The target is a DinB-like domain-containing protein from a Chloroflexota bacterium.

Target sequence: MNAVDVLMYGQREIESRIGRLRADDWVAIALGVWTTKDLVGHLGAFEARFADVLATFVGEPTVTDLLRVSPATFNDDQAAIRRDWPVDDVLSELRKAHERVMDFAARVAPDSWREVGTIPWYGPQYALDDLVAYTMYGHKREHAPQLQQVLERSGR

Starting minibinder sequence: MELDLGGSDNEDIDSYIAEFDDFVLLVVTLPEEMADEEEIREAVKKYALRRYGGEVESIYIGKNPDGKVDVLVEIELPEEEQRRRKRRRRQ

The two are predicted to dock like this:
Amino acid sequence: MNAVDVLMYGQREIESRIGRLRADDWVAIALGVWTTKDLVGHLGAFEARFADVLATFVGEPTVTDLLRVSPATFNDDQAAIRRDWPVDDVLSELRKAHERVMDFAARVAPDSWREVGTIPWYGPQYALDDLVAYTMYGHKREHAPQLQQVLERSGR
Amino acid sequence: MELDLGGSDNEDIDSYIAEFDDFVLLVVTLPEEMADEEEIREAVKKYALRRYGGEVESIYIGKNPDGKVDVLVEIELPEEEQRRRKRRRRQ
Repeated sequence: MNAVDVLMYGQREIESRIGRLRADDWVAIALGVWTTKDLVGHLGAFEARFADVLATFVGEPTVTDLLRVSPATFNDDQAAIRRDWPVDDVLSELRKAHERVMDFAARVAPDSWREVGTIPWYGPQYALDDLVAYTMYGHKREHAPQLQQVLERSGR
Repeated sequence: MELDLGGSDNEDIDSYIAEFDDFVLLVVTLPEEMADEEEIREAVKKYALRRYGGEVESIYIGKNPDGKVDVLVEIELPEEEQRRRKRRRRQ
């Protein structure tokens, strides 16, 4: 699979909506009890964690603790950590992590994308391609409509 | 384009499929000689209908630096199939 294109188009899907948000939109509810800022911070945490996954594939150091966080509590724990961050810091995390993702993805050996069992916590039958498709692309596609709903309520 | 007509004559086509409750992600890499955009769009539309009874929701077509063409497709599933998949996941 051309995972680089999938990662780029997945990010483009959410960035096209993020770029239309105004200051008051960030404190609006986007998903359940999460504000728009909470939702974008959630996307940033996933991107930063995935950048560290790719770092391990290309022999670069990880720069977060996110690979050591329990999967069972990841969403709630990471939301709590970012709850009081300024919007600019939330955006910076997402975008800097995405730059790392794209840099490392270009350096992953072509055959490594499809090799199964290379991510022990993801399962012995799954490859890096599957993590990209389901956890990165599918996840951003799941949340893009929630950003769109905020924009529509704002008259945009 | 013949996305699932596998056989030795299609060895130059690389494809990946991810299935979700409401759509299918299809990612295809084609050689430059198969890069006619109108033919790609028609082949993807036929594949979506034949394989899934679905419709193309979005399609991205781009050329990479080595001259190959990358195609990323979202195929929207019929509403009845979407409801069937969601029921299985909840059980």

All structures and outcomes here were computed by a structural model and, though plausible, have not been confirmed by experiment.

## Trial 1

The binder edits D14Y and L25I were predicted to impair binding severely. D14 had only grazed target M1, and the tyrosine found no lasting partner. I25 rested on target Y137 as the leucine had, while binder L72 lost its contact with target V6. These modest changes did not account for so large a drop, and the starting design remained the parent.

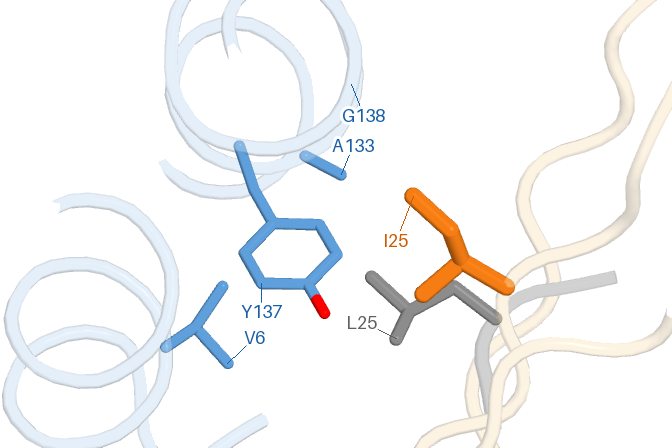
L25I beside target V6, A133, Y137 and G138, with the old side chain gray, the new one orange and target residues blue. Throughout, dashed lines are the polar contacts of just the one model drawn; the text goes by what most predictions agree on, which may be fewer bonds.

## Trial 2

With Y16S, F23Y and Y60D, the design scored far below the parent. The model could not place it reliably, leaving only the old contacts to interpret. Binder Y16 had lain against target M1, D129 and A133 and hydrogen-bonded to D130, while binder Y60 had covered target Y9. Losing both rings probably cost more than adding a hydroxyl to F23, though the edits were not separated.

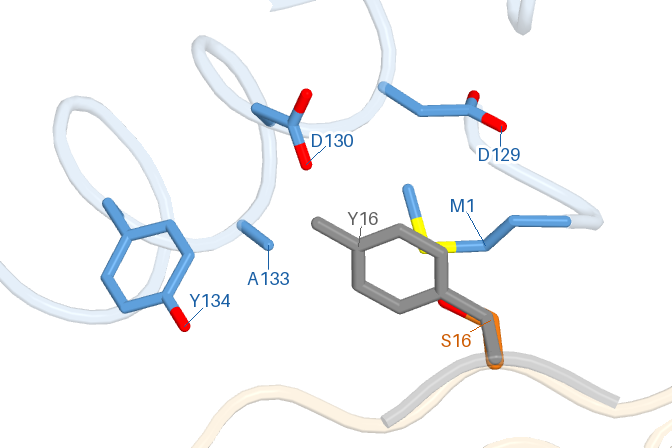
Y16S laid onto the parent's pose, near target M1, D129, D130 and A133.

## Trial 3

Y16N, Y60Q and L72F were predicted to diminish binding sharply, and no dependable pose emerged. Polar amides replaced the same two tyrosines, offering less flat surface for packing. A phenylalanine may also have crowded the space L72 had filled among target V6, Y9 and Y137.

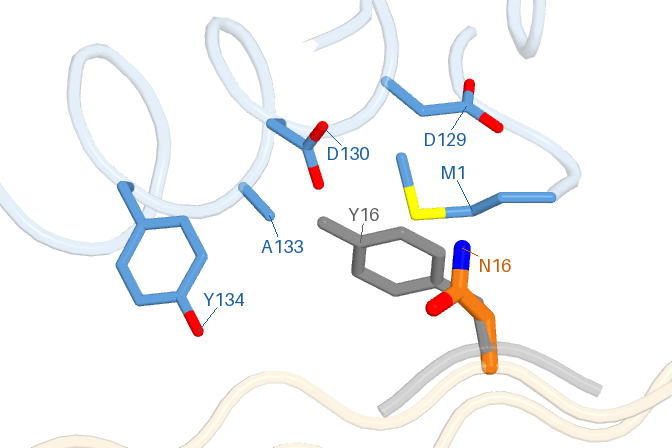
Y16N laid onto the parent's pose, near target M1, D129, D130 and A133.

## Trial 4

Together, F23W, Y60F and D70S were predicted to improve binding. Binder D70 had sat near target D5, placing two negative charges close together. Serine removed that repulsion, kept the hydrogen bond to target N2 and added one to D5. W23 offered a broader ring to the same target residues, Y137 and R141, and F60 stayed on target Y9. Charge relief was a plausible contributor, but no edit could be credited alone. All three were carried into the new parent.

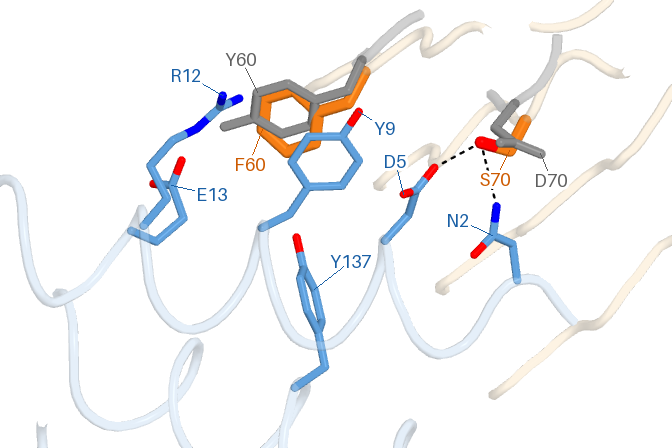
D70S and Y60F with target N2, D5, Y9 and R12.

## Trial 5

The variant carrying F20I and L25Y scored below the parent. The binder shifted, and its loop residue 20 left target G138 to touch Y122, Y126 and D130 as well as Y134. Binder Y25 spread onto target Y134 and G138. Meanwhile binder A18 lost its packing on Y134, and binder E19 its backbone hydrogen bond to that residue. The new contacts apparently did not repay the loss of this arrangement along the first strand.

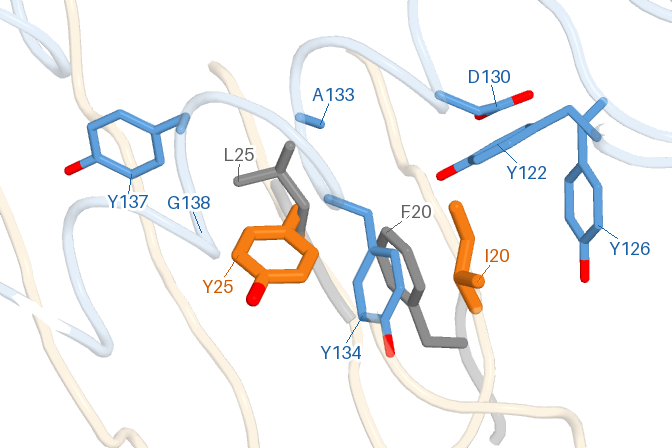
F20I and L25Y near target Y122, Y126, Y134 and Y137, with the old binder laid onto the new pose.

## Trial 6

L25F, N64R and E74D left predicted binding about unchanged. F25 stayed on target Y137 and traded A133 for V6, while R64 kept the hydrogen bond to target N2. The shorter D74 retained its hydrogen bond to target Y137 and salt bridge with R141, but no longer packed against the arginine. Small gains and losses may have cancelled, and the parent was kept.

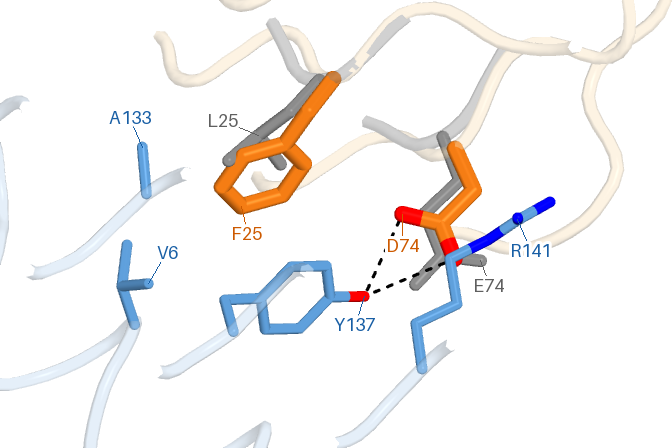
E74D and L25F with target V6, A133, Y137 and R141.

## Trial 7

F60V, I61Y and S70N were predicted to impair binding. V60 still touched target Y9, Y61 gained a backbone hydrogen bond to it, and N70 kept serine's bonds to target N2 and D5. The contacts alone did not explain the decline, although a valine would be expected to cover less of Y9 than a ring.

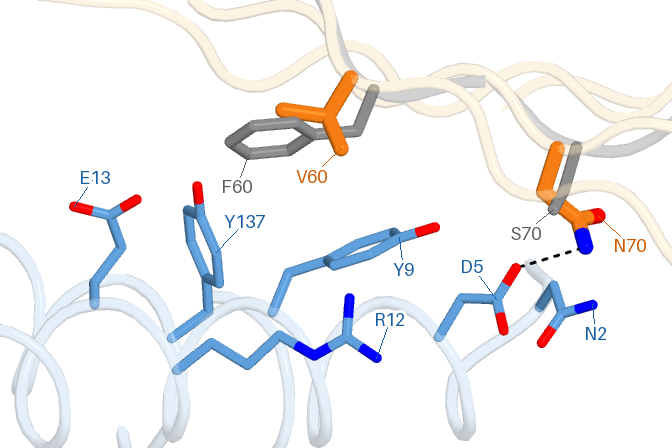
S70N and F60V with target N2, D5, Y9 and R12.

## Trial 8

Combining Y16H, F60I and L72R gave a design that scored far below the parent. H16 formed other hydrogen bonds but lost the one to target D130, along with the packing on M1. I60 touched target Y9 and R12. R72 made a salt bridge with target E13 but gave up V6, bringing a charge into a largely hydrophobic patch. As in trials 2 and 3, positions 16 and 60 both changed, so their effects remained entangled.

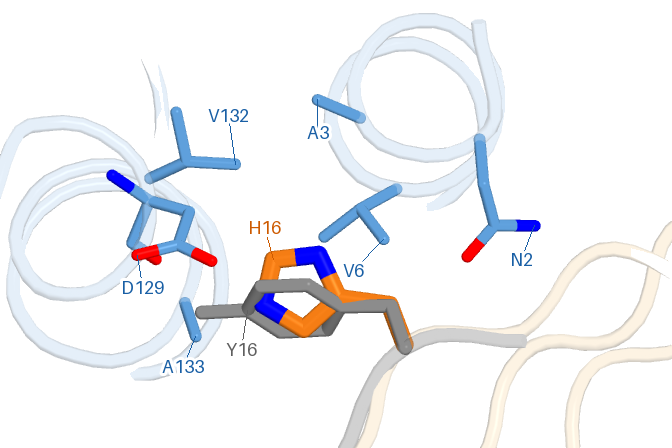
Y16H near target N2, V6, D129 and A133, with the old binder laid onto the new pose.

## Trial 9

Predicted binding diminished greatly with D22T, S70N and E74R. Binder E74 had formed a salt bridge with target R141 and a hydrogen bond to Y137. Arginine lost both and set a positive charge beside R141, the likeliest cause of the drop. N70 also lost the hydrogen bond to target N2, while T22 replaced a residue that had scarcely reached the target.

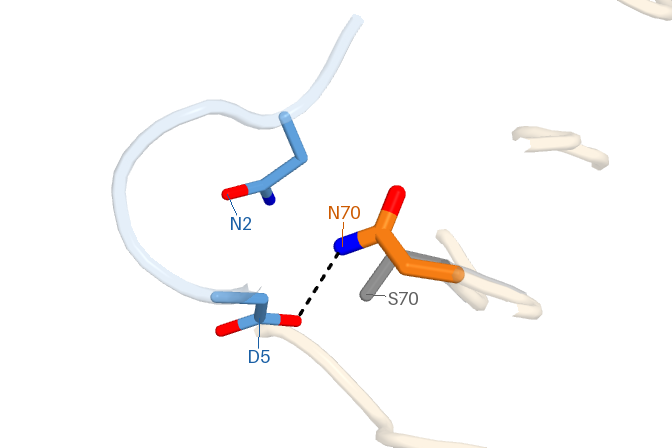
S70N with target N2 and D5.

## Trial 10

The pair V27I and S70K scored below the parent. I27 touched target M1 and V6 just as valine had. K70 formed a salt bridge with target D5 but gave up serine's hydrogen bonds to both N2 and D5. This site may suit a compact hydrogen-bonding group better than a long, flexible one, although the extra bulk at 27 could also have mattered.

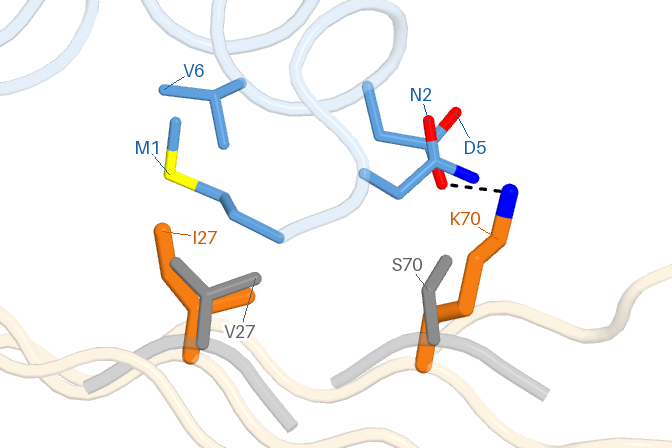
V27I and S70K with target M1, N2, D5 and V6.

## Trial 11

F60Y and N64K scored about level with the parent, which was retained. Y60 stayed on target Y9, and its restored hydroxyl bonded to E13. K64 exchanged a hydrogen bond to target N2 for a salt bridge with D5. Such polar contacts compete with water, which may be why they brought no net gain. Either ring seemed acceptable at 60.

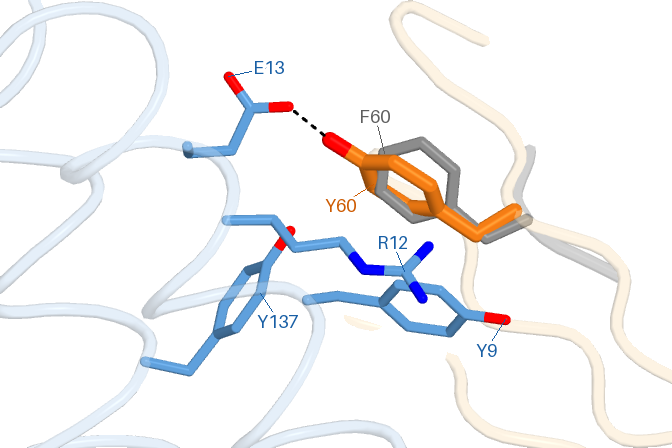
F60Y with target Y9, R12, E13 and Y137.

## Trial 12

A18E, W23F and G62R were predicted to diminish binding. Binder A18 had fitted against target Y134, whereas the glutamate lay near the like-charged target D130, and binder E19 lost its backbone bond to Y134. F23 kept tryptophan's partners with a smaller ring. R62 gained a salt bridge with target D5, but any benefit was evidently outweighed, perhaps by the disturbance around 18.

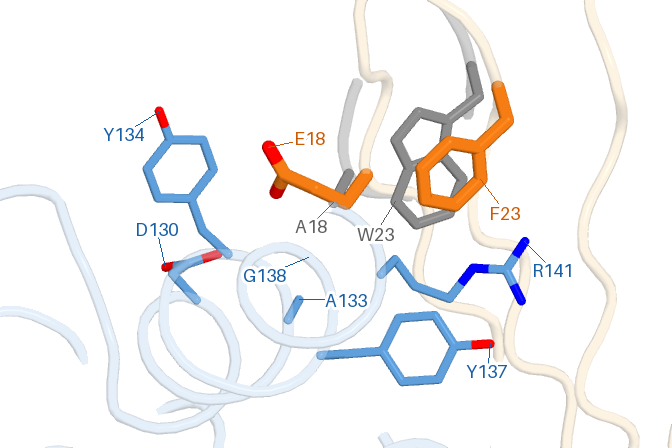
W23F and A18E with target D130, Y134, Y137 and R141.

## Trial 13

With L25P and E74D, predicted binding was impaired. The binder moved, both positions lost hold of target Y137, and D74 only brushed G138 and R141. Binder A18 and E19 again let go of target Y134. Proline lacks the backbone NH needed for regular strand pairing, and since D74 had kept its polar contacts in trial 6, the proline was the more probable cause.

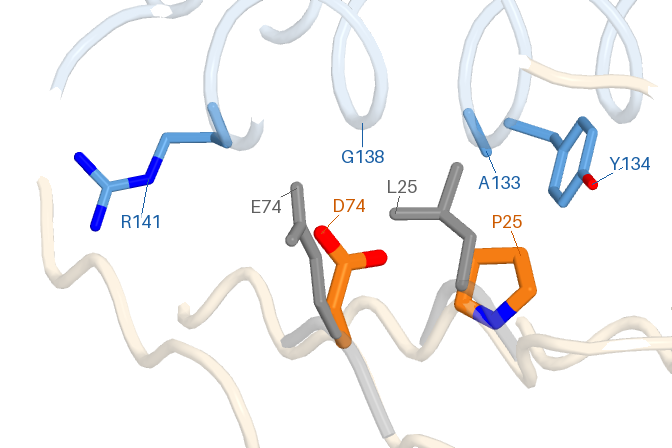
E74D and L25P near target A133, Y134, G138 and R141, with the old binder laid onto the new pose.

## Trial 14

D14N, I61T and E74D scored far below the parent. Binder positions 14 and 61 went from marginal contact to nothing persistent. D74 kept its bonds to target Y137 and R141, though it stopped packing on the latter. The contacts left the size of the drop unexplained. As in trial 1, however, an acid was removed at 14, which in the parent lay near target R114.

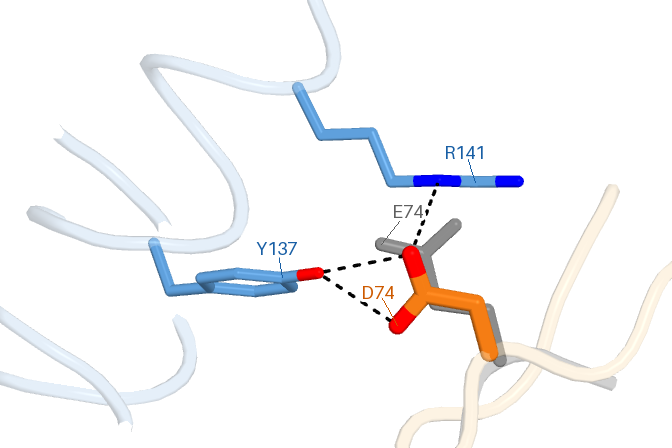
E74D with target Y137 and R141.

## Trial 15

L25R, I61V and N64Q were predicted to impair binding heavily, and the model found no convincing placement. Binder L25 had rested on target A133 and Y137, where a charged arginine would be costly to bury. The other edits were more conservative, affecting a faint contact with target Y9 and a hydrogen bond to N2, but could not be excluded.

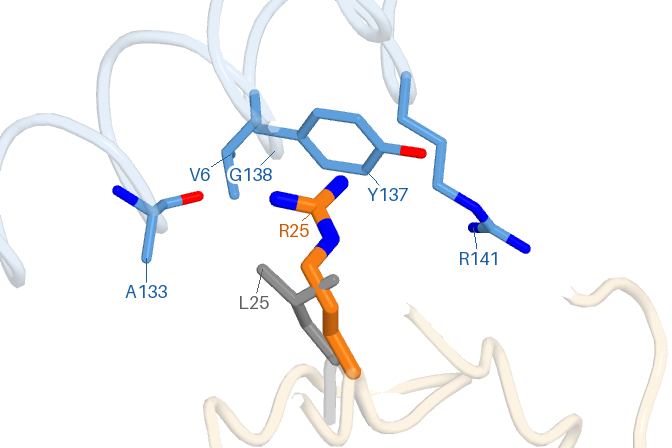
L25R laid onto the parent's pose, near target V6, A133, Y137 and R141.

## Trial 16

L25F and G62K were predicted to boost binding. F25 spanned target V6 and Y137, as in trial 6. Where G62 had no side chain to offer, lysine lay along target D5 and M8 and formed a salt bridge with D5. Binder F60 also reached M8, and binder N64 switched its hydrogen bond from target N2 to D5. Because L25F had appeared in an unchanged outcome, K62 may have supplied much of the gain, but neither was tested alone. Both edits were kept.

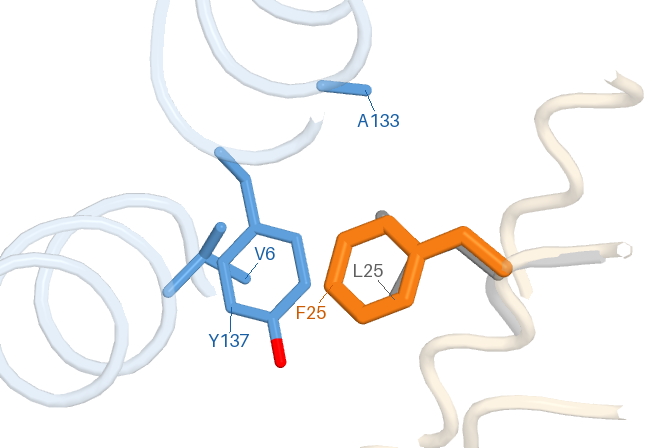
L25F with target V6, A133 and Y137.

## What the predictions favor

The best design came from trial 16 and carried F23W, L25F, Y60F, G62K and D70S. It scored far above the start, with a confidently modelled interface.

Final sequence: MELDLGGSDNEDIDSYIAEFDDWVFLVVTLPEEMADEEEIREAVKKYALRRYGGEVESIFIKKNPDGKVSVLVEIELPEEEQRRRKRRRRQ

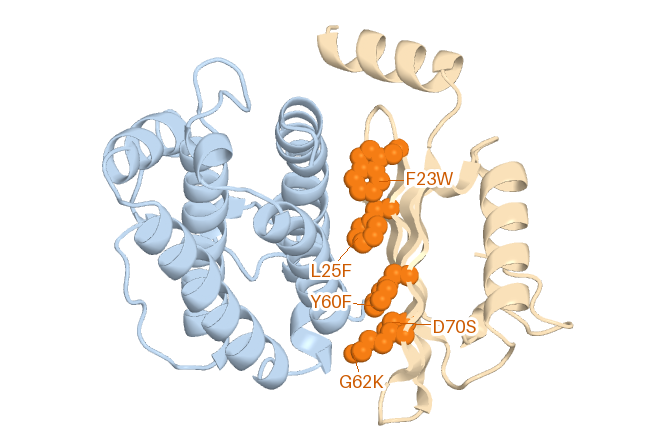
The final complex, with the target pale blue, the binder pale orange and side chains changed from the start shown as orange spheres.

The predictions favored aromatic and hydrophobic side chains on the binder's strands, facing the target's helices. Binder Y16 covered target M1, D129 and A133, with A18, F20 and the E19 backbone holding target Y134. Binder W23 and F25 lay on target Y137, V27 and L72 on target V6, and a ring at 60 on target Y9.

Around this core, they favored complementary polar groups. Target R141 suited an acid at binder 74, and target R114 paired with binder D14 in the final model. Target D5 suited lysine at binder 62 and a small, neutral serine at 70, which also bonded to target N2.

The changes to avoid, all inferred from combined edits, were replacing Y16 or D14, removing the ring at 60, putting proline at 25 or arginine at 25 or 72, and placing like charges beside target D5, D130 or R141. A new salt bridge was not enough to improve predicted binding when established packing or hydrogen bonds were lost alongside it.